How does an antibody grip a site with so few handles? Part of this one is a loop built around alanine and glycine, offering little beyond backbone and a methyl group. Beside it lie strands that mix greasy side chains with polar ones, including a lysine. A binder has to cover the nonpolar surface without leaving polar groups stranded. The target is a secretion system C-terminal sorting domain-containing protein from the Chryseobacterium group, possibly just one domain of it. All structures and outcomes here come from computer prediction, and none has been measured in an assay.

Target sequence: MAVSDVNKVSFKYYPNPVKDILTLSSSEKVNSISIYNVAGQLIKSNKDANTIDMSTLSTGIYLIKTNIGSEIQTFKVIKK

Starting antibody Fv: VH: QVQLVQSGAEVKKPGASVKVSCKASGYTFTDHAINWVRQAPGQGLEWMGLILSVFDFTNYAQKLQGRVTMTTDTSTSTAYMELRSLRSDDTAVYYCARQDKGGYFDYWGQGTLVTVSS VL: DIQMTQSPSSLSASVGDRVTITCKASQNIGYNLGWYQQKPGKAPKRLIYSASTLDSGVPSRFSGSGSGTEFTLTISNLQPEDFATYYCQQVASLPWTFGQGTKLEIK

A model of the two together, with the target as the first chain:
């Protein structure tokens, strides 16, 4: 489980590596989750959910942009 | 209004380095990758690489790996491309371009001529 | 890497003509193709994305078609301002690659 930088809204995301479902955990509302590939293309996004299904994505590194509370947070995950 | 403004023309000797700047305005800088593309005189477009500033992530064309570094300063909404160990065949116009969500380049800088000559 | 091959490399045409420029990909890229126009001394300008979608402000005499491995840019009712070099670009996978360009000269 990875944790965010101390200068931002605290949250956790798991599992990493992820096979199927990426889950975000925070005391603030998760307003959106967007998955980008390493080319900067938007692959998938959702709204008003703290999970996102990655089961159909190819193995590799993905870049996650999420809106939690009033803040934009970013992190990397490994899809297995 | 989206605008990308690049630094001015440069003349360099072989073996030197050049760093070209690209100042973005009119959009949220961290929402888009910046790509660098060069064009030798009379030639086509050659992709050099991209930087995703919000993720601190770069991807470089293989032939330039080891010679190129792409960075950003998000406080000034500026992207930089540094090319080292310059050779005469690096003479080109260097463009920065904003990438849309699909991967296409919707806005381009005006170009920066870099001339490498003895 | 995905290679993009444009043809012809150059052509001459008259005002009012209809011209067609072809772009072939070395593997299936779906609809992941863009077209750019570059006038002398200027940066490229996007004309078409997703193979056939015209960018805002692009005249309707420009059209794109194709999918998979073969794509065309068609310019109908050619105007003097259409003198330029045209490039295709694939955005299916990194590295992004361009065709070699097609120089369109107006007679």
């Amino acid at each position: 489980m990875a944790v965010s930088d101390v200068n931002k809204v605290s949250f956790k995301y798991y599992p990493n590596p992820v096979k199927d479902i990426l889950t975000l955990s925070s005391s603030e509302k998760v307003n959106s989750i967007s998955i980008y590939n390493v080319a900067g293309q938007l692959i998938k996004s959702n709204k008003d959910a703290n999970t996102i299904d990655m089961s159909t994505l190819s193995t590799g590194i993905y870049l996650i942009k999420t809106n939690i509370g009033s803040e934009i947070q970013t992190f990397k995950v490994i899809k297995k | 209004q989206v605008q990308l403004v690049q630094s001015g023309a440069e003349v360099k000797k072989p073996g030197a380095s050049v760093k070209v700047s690209c100042k973005a305005s009119g959009y949220t800088f961290t929402d888009h990758a910046i790509n660098w593309v060069r064009q030798a005189p009379g030639q086509g477009l050659e992709w050099m690489g991209l930087i995703l500033s919000v993720f601190d992530f770069t991807n470089y064309a293989q032939k330039l790996q080891g010679r190129v570094t792409m960075t950003t300063d998000t406080s000034t909404s500026t992207a930089y491309m540094e090319l080292r160990s310059l050779r005469s065949d690096d003479t080109a116009v260097y463009y920065c371009a904003r990438q849309d969500k699909g991967g296409y380049f919707d806005y381009w800088g005006q170009g920066t001529l870099v001339t490498v000559s003895s | 890497d995905i290679q993009m091959t444009q043809s012809p490399s150059s052509l001459s045409a008259s005002v009012g003509d209809r011209v067609t420029i072809t772009c072939k990909a070395s593997q299936n890229i779906g609809y992941n193709l863009g077209w750019y126009q570059q006038k002398p001394g200027k940066a490229p300008k996007r004309l078409i994305y997703s193979a056939s979608t015209l960018d805002s402000g692009v005249p309707s005499r420009f059209s794109g078609s194709g999918s998979g491995t073969e794509f065309t840019l068609t310019i109908s009712n050619l105007q003097p301002e259409d003198f330029a070099t045209y490039y295709c670009q694939q955005v299916a996978s990194l590295p992004w690659t361009f065709g070699q360009g097609t120089k369109l000269e107006i007679k």

Binder residues are marked HC (heavy chain) or LC (light chain) and numbered sequentially along each chain, without an antibody numbering scheme. The target's loop runs from Asn37 to Leu42, and its strands contribute Tyr36, Leu63, Ile64, Lys65, Ile72 and Thr74. Each variant is compared with the baseline, the best design up to that point.

## HC Gly102

Up, down or flat: predicted binding after mutating HC glycine 102 to lysine?

Result: Up. In CDR-H3, HC Gly102 hydrogen-bonds through its backbone to target Gln41, and lysine keeps that bond without adding a contact. The contacts do not explain the gain, though replacing a flexible glycine may steady the loop. This variant becomes the baseline.

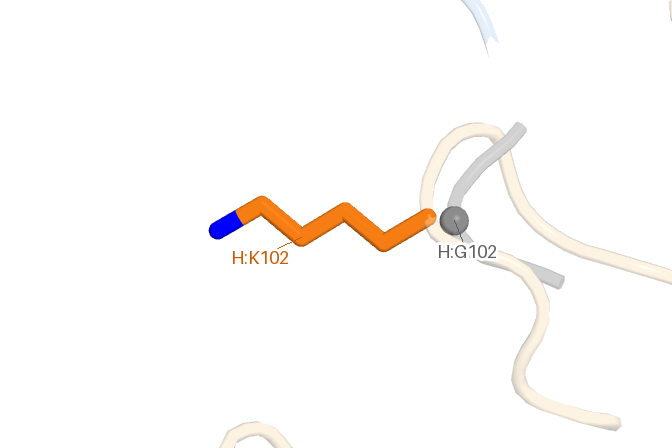
HC glycine 102 to lysine, with no target residue near enough to draw; close-ups show the old side chain in gray, the new one in orange and target residues in blue. Here and below, any dashes link polar atoms that lie close in one sampled model; only those that persist from model to model count as bonds in the text.

## HC Phe55

Should I expect HC phenylalanine 55 to histidine to boost binding?

Result: No, expect a steep decline. HC Phe55 in CDR-H2 lies against target Tyr36, Leu63, Ile64, Lys65 and Thr74. With histidine, the antibody cannot be placed reliably on the target. A smaller, more polar ring probably covers this largely greasy patch poorly. Phenylalanine stays.

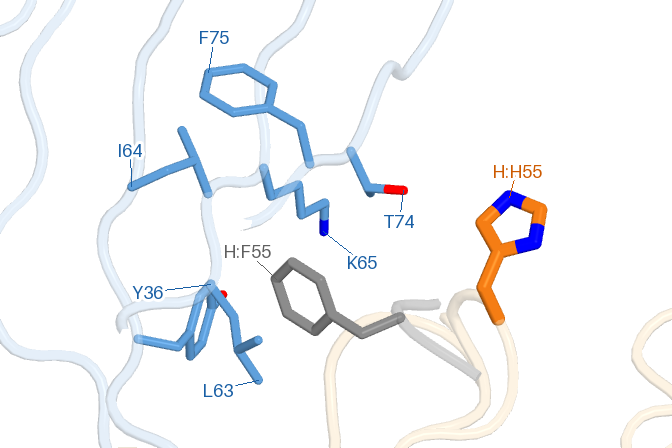
HC phenylalanine 55 to histidine, laid onto the earlier design's pose, with target Tyr36, Leu63, Ile64, Lys65, Thr74 and Phe75.

## LC Leu94

Does LC leucine 94 to lysine sacrifice binding strength?

Result: Yes, predicted strength is sacrificed. LC Leu94 in CDR-L3 rests on target Ala39, while lysine reaches both Ala39 and Val38. Neither can pair with a charge, so the wider contact may not repay the cost of drawing lysine away from water. The baseline keeps leucine.

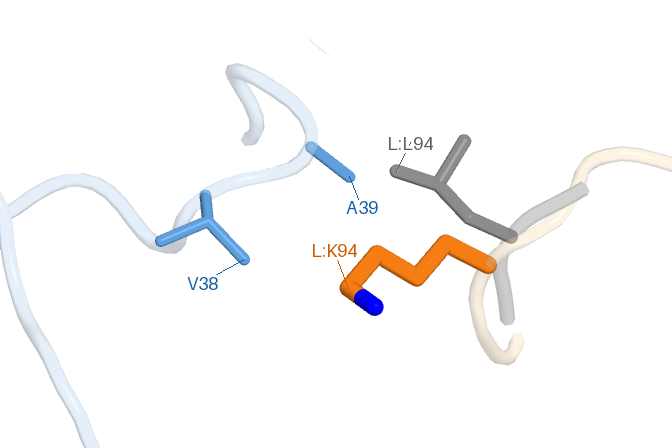
LC leucine 94 to lysine, beside target Val38 and Ala39.

## HC Asn59 and Gly103

Would you expect HC asparagine 59 to threonine, together with HC glycine 103 to glutamate, to destabilise the complex?

Result: Yes, the complex is predicted to be severely destabilised. In the baseline, HC Asn59 in CDR-H2 only grazes target Val38, and HC Gly103 in CDR-H3 just brushes target Gln41. The variant has no dependable binding arrangement. Either mutation could be responsible, and neither is kept.

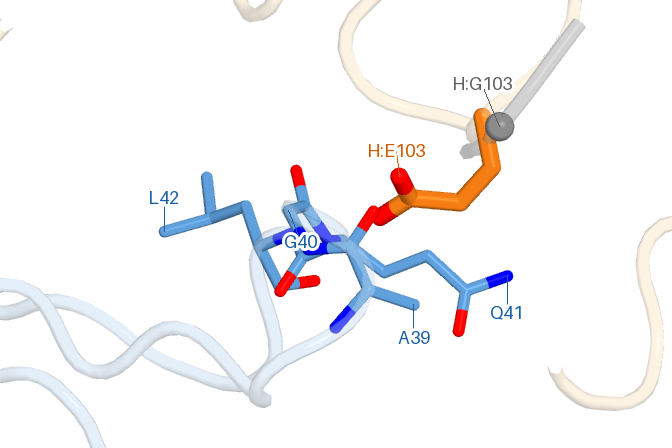
HC glycine 103 to glutamate, laid onto the earlier design's pose, with target Ala39, Gly40, Gln41 and Leu42.

## HC Gly103

Is the HC glycine 103 to arginine variant predicted to be the better binder?

Result: No, it is predicted to be far worse. Glycine makes only faint contact with target Gln41, yet this mutation alone leaves the antibody's placement uncertain. There may be no room for a large side chain, or CDR-H3 may need a backbone shape that glycine adopts easily. Glycine remains.

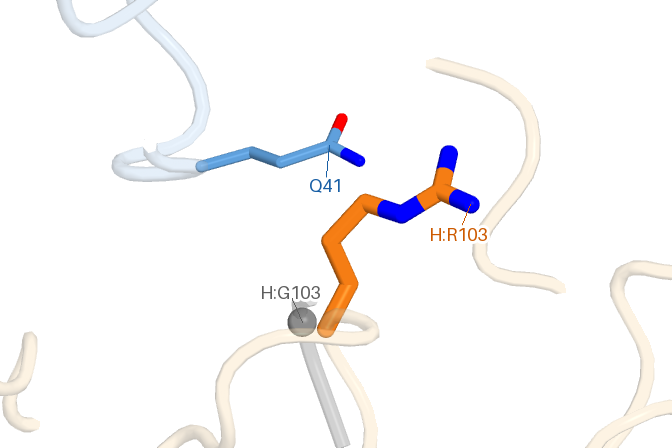
HC glycine 103 to arginine, near target Gln41.

## HC Leu52 and Phe55

If HC leucine 52 to phenylalanine and HC phenylalanine 55 to leucine both went into the binder, would the complex be more or less stable?

Result: Much less stable, by prediction. HC Leu52 in CDR-H2 normally sits against target Gly40, while HC Phe55 covers the strands. Once they trade places, no trustworthy complex emerges. The overall composition is unchanged, so where each shape sits seems to matter, although the two effects cannot be separated. The swap is dropped.

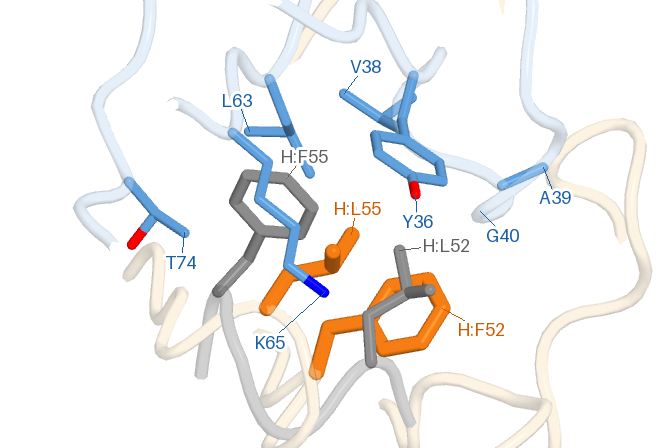
HC leucine 52 to phenylalanine and HC phenylalanine 55 to leucine, with target Tyr36, Val38, Ala39, Gly40, Leu63, Lys65 and Thr74.

## HC Phe57

Is predicted binding up, down or flat after HC phenylalanine 57 to histidine?

Result: Up. Both rings lie against target Val38 and Leu63, so the contacts leave the improvement unexplained. This CDR-H2 position touches less of the target than HC position 55 and may be more exposed to water, which would suit a polar ring. HC His57 joins HC Lys102 in the baseline.

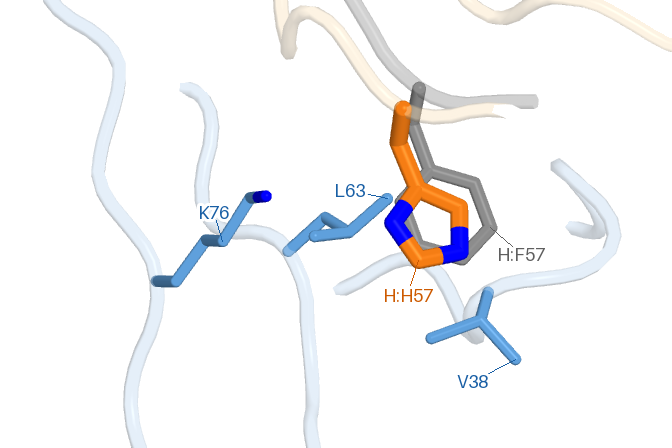
HC phenylalanine 57 to histidine, with target Val38, Leu63 and Lys76.

## HC Leu50

Should I expect a boost in binding from HC leucine 50 to phenylalanine?

Result: No, expect a decline. Both side chains meet target Ala39 from CDR-H2, but their neighbours change. HC Leu52 shifts from target Gly40 to Tyr36, and HC Asn59 loses the hydrogen bond that it makes in the current baseline to the backbone of target Val38. HC Gln99 gains one to the backbone of target Gly40. The bulkier ring seems to disturb the fit around the loop, and leucine is retained.

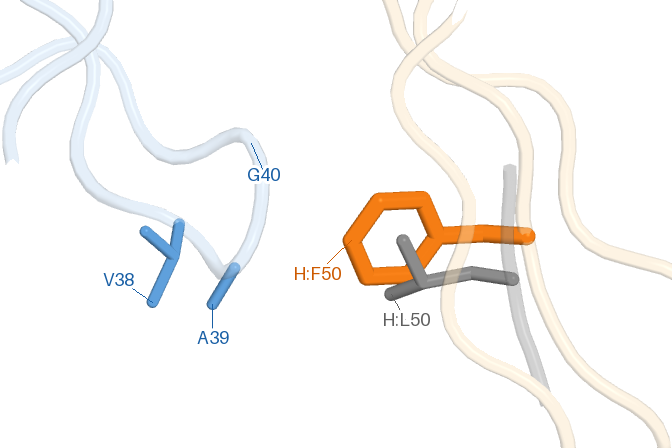
HC leucine 50 to phenylalanine, beside target Val38, Ala39 and Gly40.

## HC Asp31 and LC Leu94

Does HC aspartate 31 to asparagine, combined with LC leucine 94 to arginine, sacrifice binding strength?

Result: Yes, a great deal of predicted strength is lost. In CDR-H1, the salt bridge from HC Asp31 to target Lys65 becomes a hydrogen bond from a neutral side chain. LC Arg94 adds target Val38 to the Ala39 contact, bringing charge to a nonpolar spot as lysine does. HC Gln99 again gains a bond to the target Gly40 backbone. Both mutations plausibly hurt, but their shares are unknown. The baseline stands.

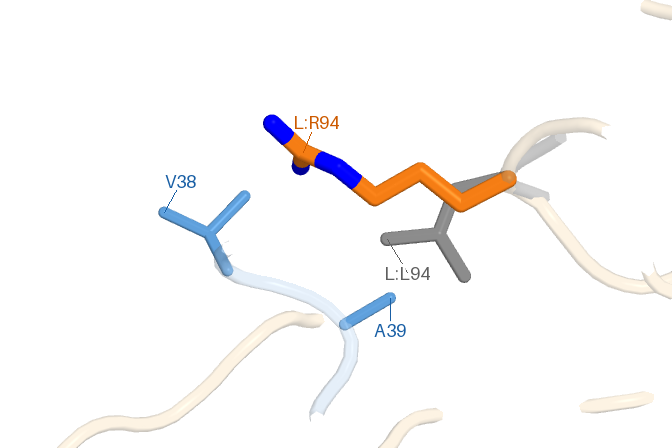
LC leucine 94 to arginine, beside target Val38 and Ala39.

## HC Leu52 and Asn59

Would you expect HC leucine 52 to glycine plus HC asparagine 59 to arginine to destabilise the complex?

Result: Yes, it is likely to be badly destabilised. Glycine removes the side chain that covers target Gly40, and long, charged arginine replaces the amide bonded to the target Val38 backbone. The prediction no longer settles on a convincing fit. Either change might be enough, and both are discarded.

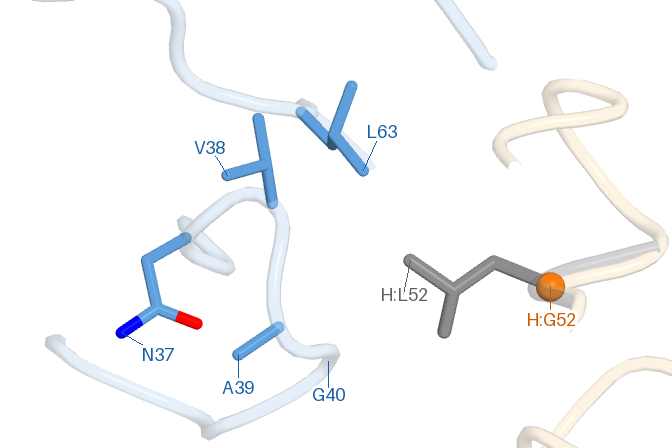
HC leucine 52 to glycine, laid onto the earlier design's pose, with target Asn37, Val38, Ala39, Gly40 and Leu63.

## HC Gln99

Is the variant with HC glutamine 99 to histidine predicted to bind better?

Result: No, it is predicted to bind far worse. HC Gln99 in CDR-H3 hydrogen-bonds to the backbone of target Ala39. Histidine bonds to the Gly40 backbone instead and presses against that residue. This suggests that the bond to Ala39 is valuable, and that a rigid ring cannot copy the reach of a flexible amide. Glutamine stays.

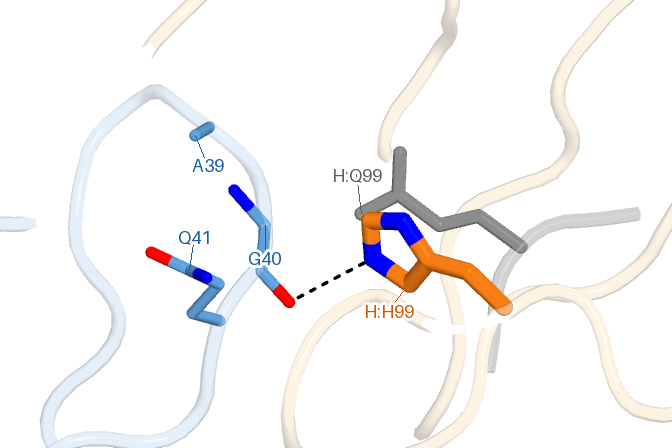
HC glutamine 99 to histidine, with target Ala39, Gly40 and Gln41.

## HC Leu52

If HC leucine 52 to valine went into the binder, would the complex be more or less stable?

Result: Less stable, as modelled. Valine keeps the contact with target Gly40 and adds Leu63, so the contacts alone do not account for the loss. Its shorter side chain, branched close to the backbone, may fill the space less snugly. It is not carried forward.

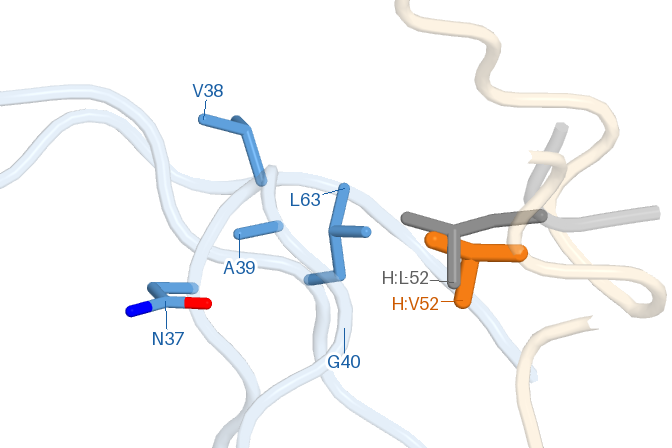
HC leucine 52 to valine, with target Asn37, Val38, Ala39, Gly40 and Leu63.

## HC Leu52 and Gly103

Up, down or flat: predicted binding after HC leucine 52 to asparagine and HC glycine 103 to proline?

Result: Sharply down. Asparagine puts a polar group where leucine covers target Gly40, and proline restricts the backbone where glycine skims target Gln41. How this variant would sit on the target is unresolved. The outcome matches the other replacements of HC Gly103, but cannot be assigned to one mutation. Neither enters the baseline.

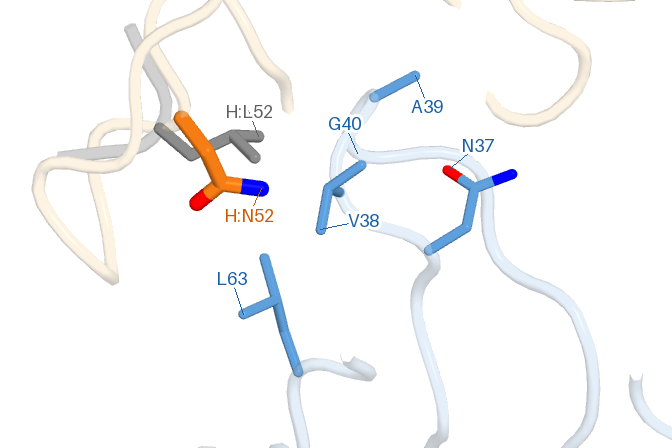
HC leucine 52 to asparagine, with target Asn37, Val38, Ala39, Gly40 and Leu63.

## HC Val54

Should I expect HC valine 54 to glutamine to boost binding?

Result: No, expect essentially no change. HC Val54 in CDR-H2 hydrogen-bonds through its backbone to target Thr74. Glutamine gives up that bond and leans on target Lys65 and Thr74, while HC Lys101 gains a hydrogen bond to target Tyr36. Gains and losses may cancel. The baseline keeps valine.

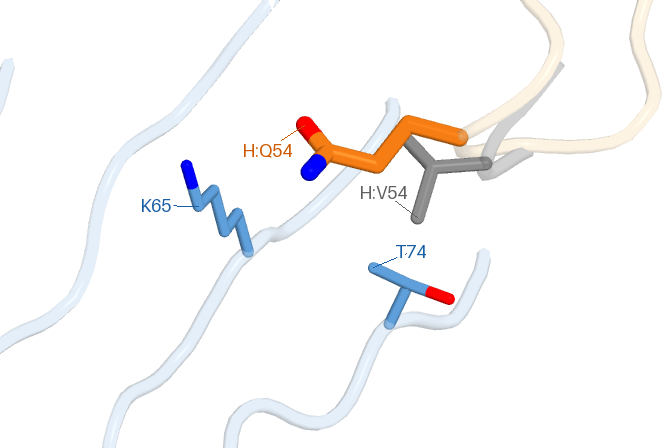
HC valine 54 to glutamine, beside target Lys65 and Thr74.

## HC Asp56

Does HC aspartate 56 to glutamate sacrifice binding strength?

Result: Yes, predicted strength falls. Neither residue touches the target consistently and the charge is the same, so the contacts offer no explanation. The shorter aspartate may help shape the CDR-H2 turn between HC Phe55 and His57. It stays in place.

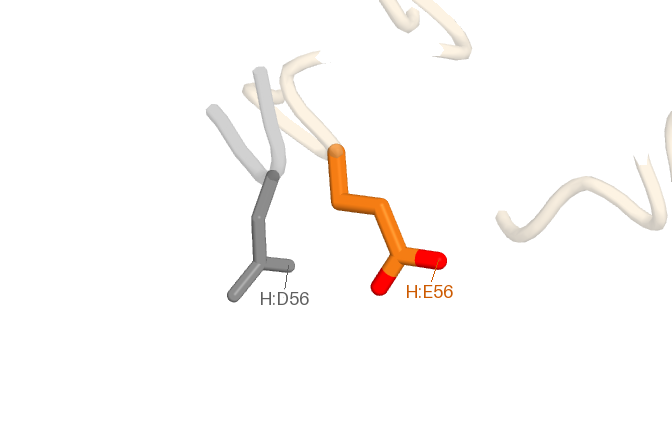
HC aspartate 56 to glutamate, with no target residue near enough to draw.

## HC Leu52 and Lys101

Would you expect HC leucine 52 to methionine, along with HC lysine 101 to proline, to destabilise the complex?

Result: No, the complex is likely stabilised. Where leucine rests on target Gly40, methionine spreads across Val38, Ala39, Gly40 and Leu63. In CDR-H3, proline preserves both lysine's contact with target Leu42 and the hydrogen bond between their backbones. HC Gln99 adds a bond to the target Gly40 backbone, though that also appears in less successful variants. Flexible methionine may mould to the surface while proline stiffens its loop, but neither can be credited separately. Both are carried forward.

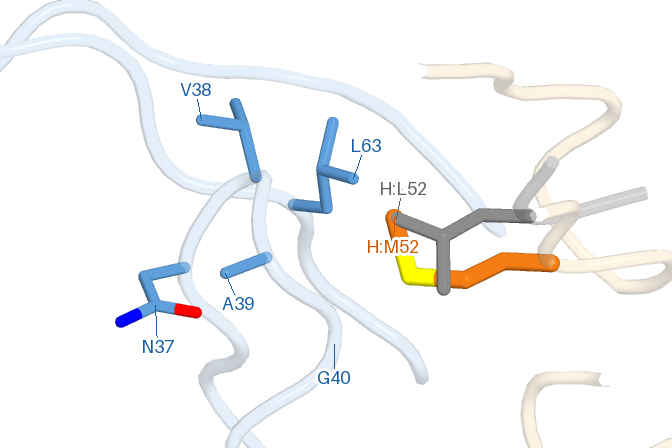
HC leucine 52 to methionine, with target Asn37, Val38, Ala39, Gly40 and Leu63.

## The best design

That variant is the best overall. It carries HC Met52, His57, Pro101 and Lys102, with the light chain unchanged. Its interface is modelled with confidence, and it is predicted to bind far better than the starting antibody.

Final sequence: VH: QVQLVQSGAEVKKPGASVKVSCKASGYTFTDHAINWVRQAPGQGLEWMGLIMSVFDHTNYAQKLQGRVTMTTDTSTSTAYMELRSLRSDDTAVYYCARQDPKGYFDYWGQGTLVTVSS VL: DIQMTQSPSSLSASVGDRVTITCKASQNIGYNLGWYQQKPGKAPKRLIYSASTLDSGVPSRFSGSGSGTEFTLTISNLQPEDFATYYCQQVASLPWTFGQGTKLEIK

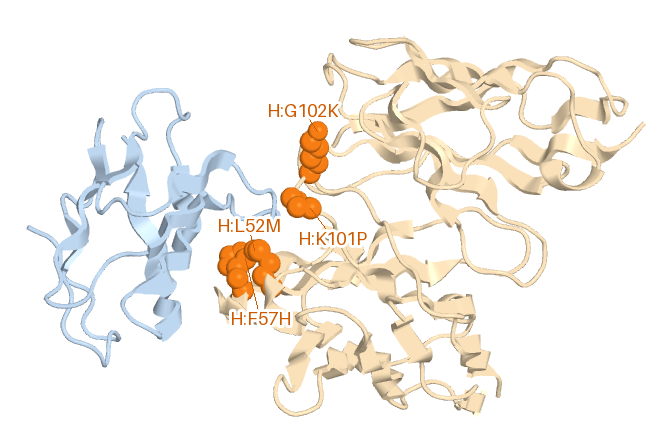
The whole final complex, with the target in pale blue, the binder in pale orange and the side chains that differ from the start as orange spheres.

## What does this target want from a binder?

On the strands, the predictions favor a large hydrophobic ring at HC Phe55, covering the patch around target Tyr36 and Leu63. Beside it, the more polar HC His57 is preferred to phenylalanine. HC Asp31 supplies a negative partner for target Lys65, although its value is not tested alone.

Around target Ala39 and Gly40, they favor well-fitted nonpolar side chains: HC Leu50, LC Leu94 and a long, flexible residue such as HC Met52, which arrives together with HC Pro101. LC Trp96 also lies against the loop but is never varied. The loop's backbone takes hydrogen bonds from the amides of HC Gln99 and Asn59 and from the backbone of HC Pro101. Target Gln41 bonds to the backbones of LC Val91 and HC Lys102, where lysine is favored over glycine.

The predictions argue against histidine at HC 55 or 99, extra bulk at HC 50, a shorter side chain at HC 52 and positive charge at LC 94. They also favor leaving HC Gly103 and Asp56 alone, even though these hardly meet the target. Touching more of the target does not by itself improve predicted binding, and the shape of the antibody's own loops appears to matter too.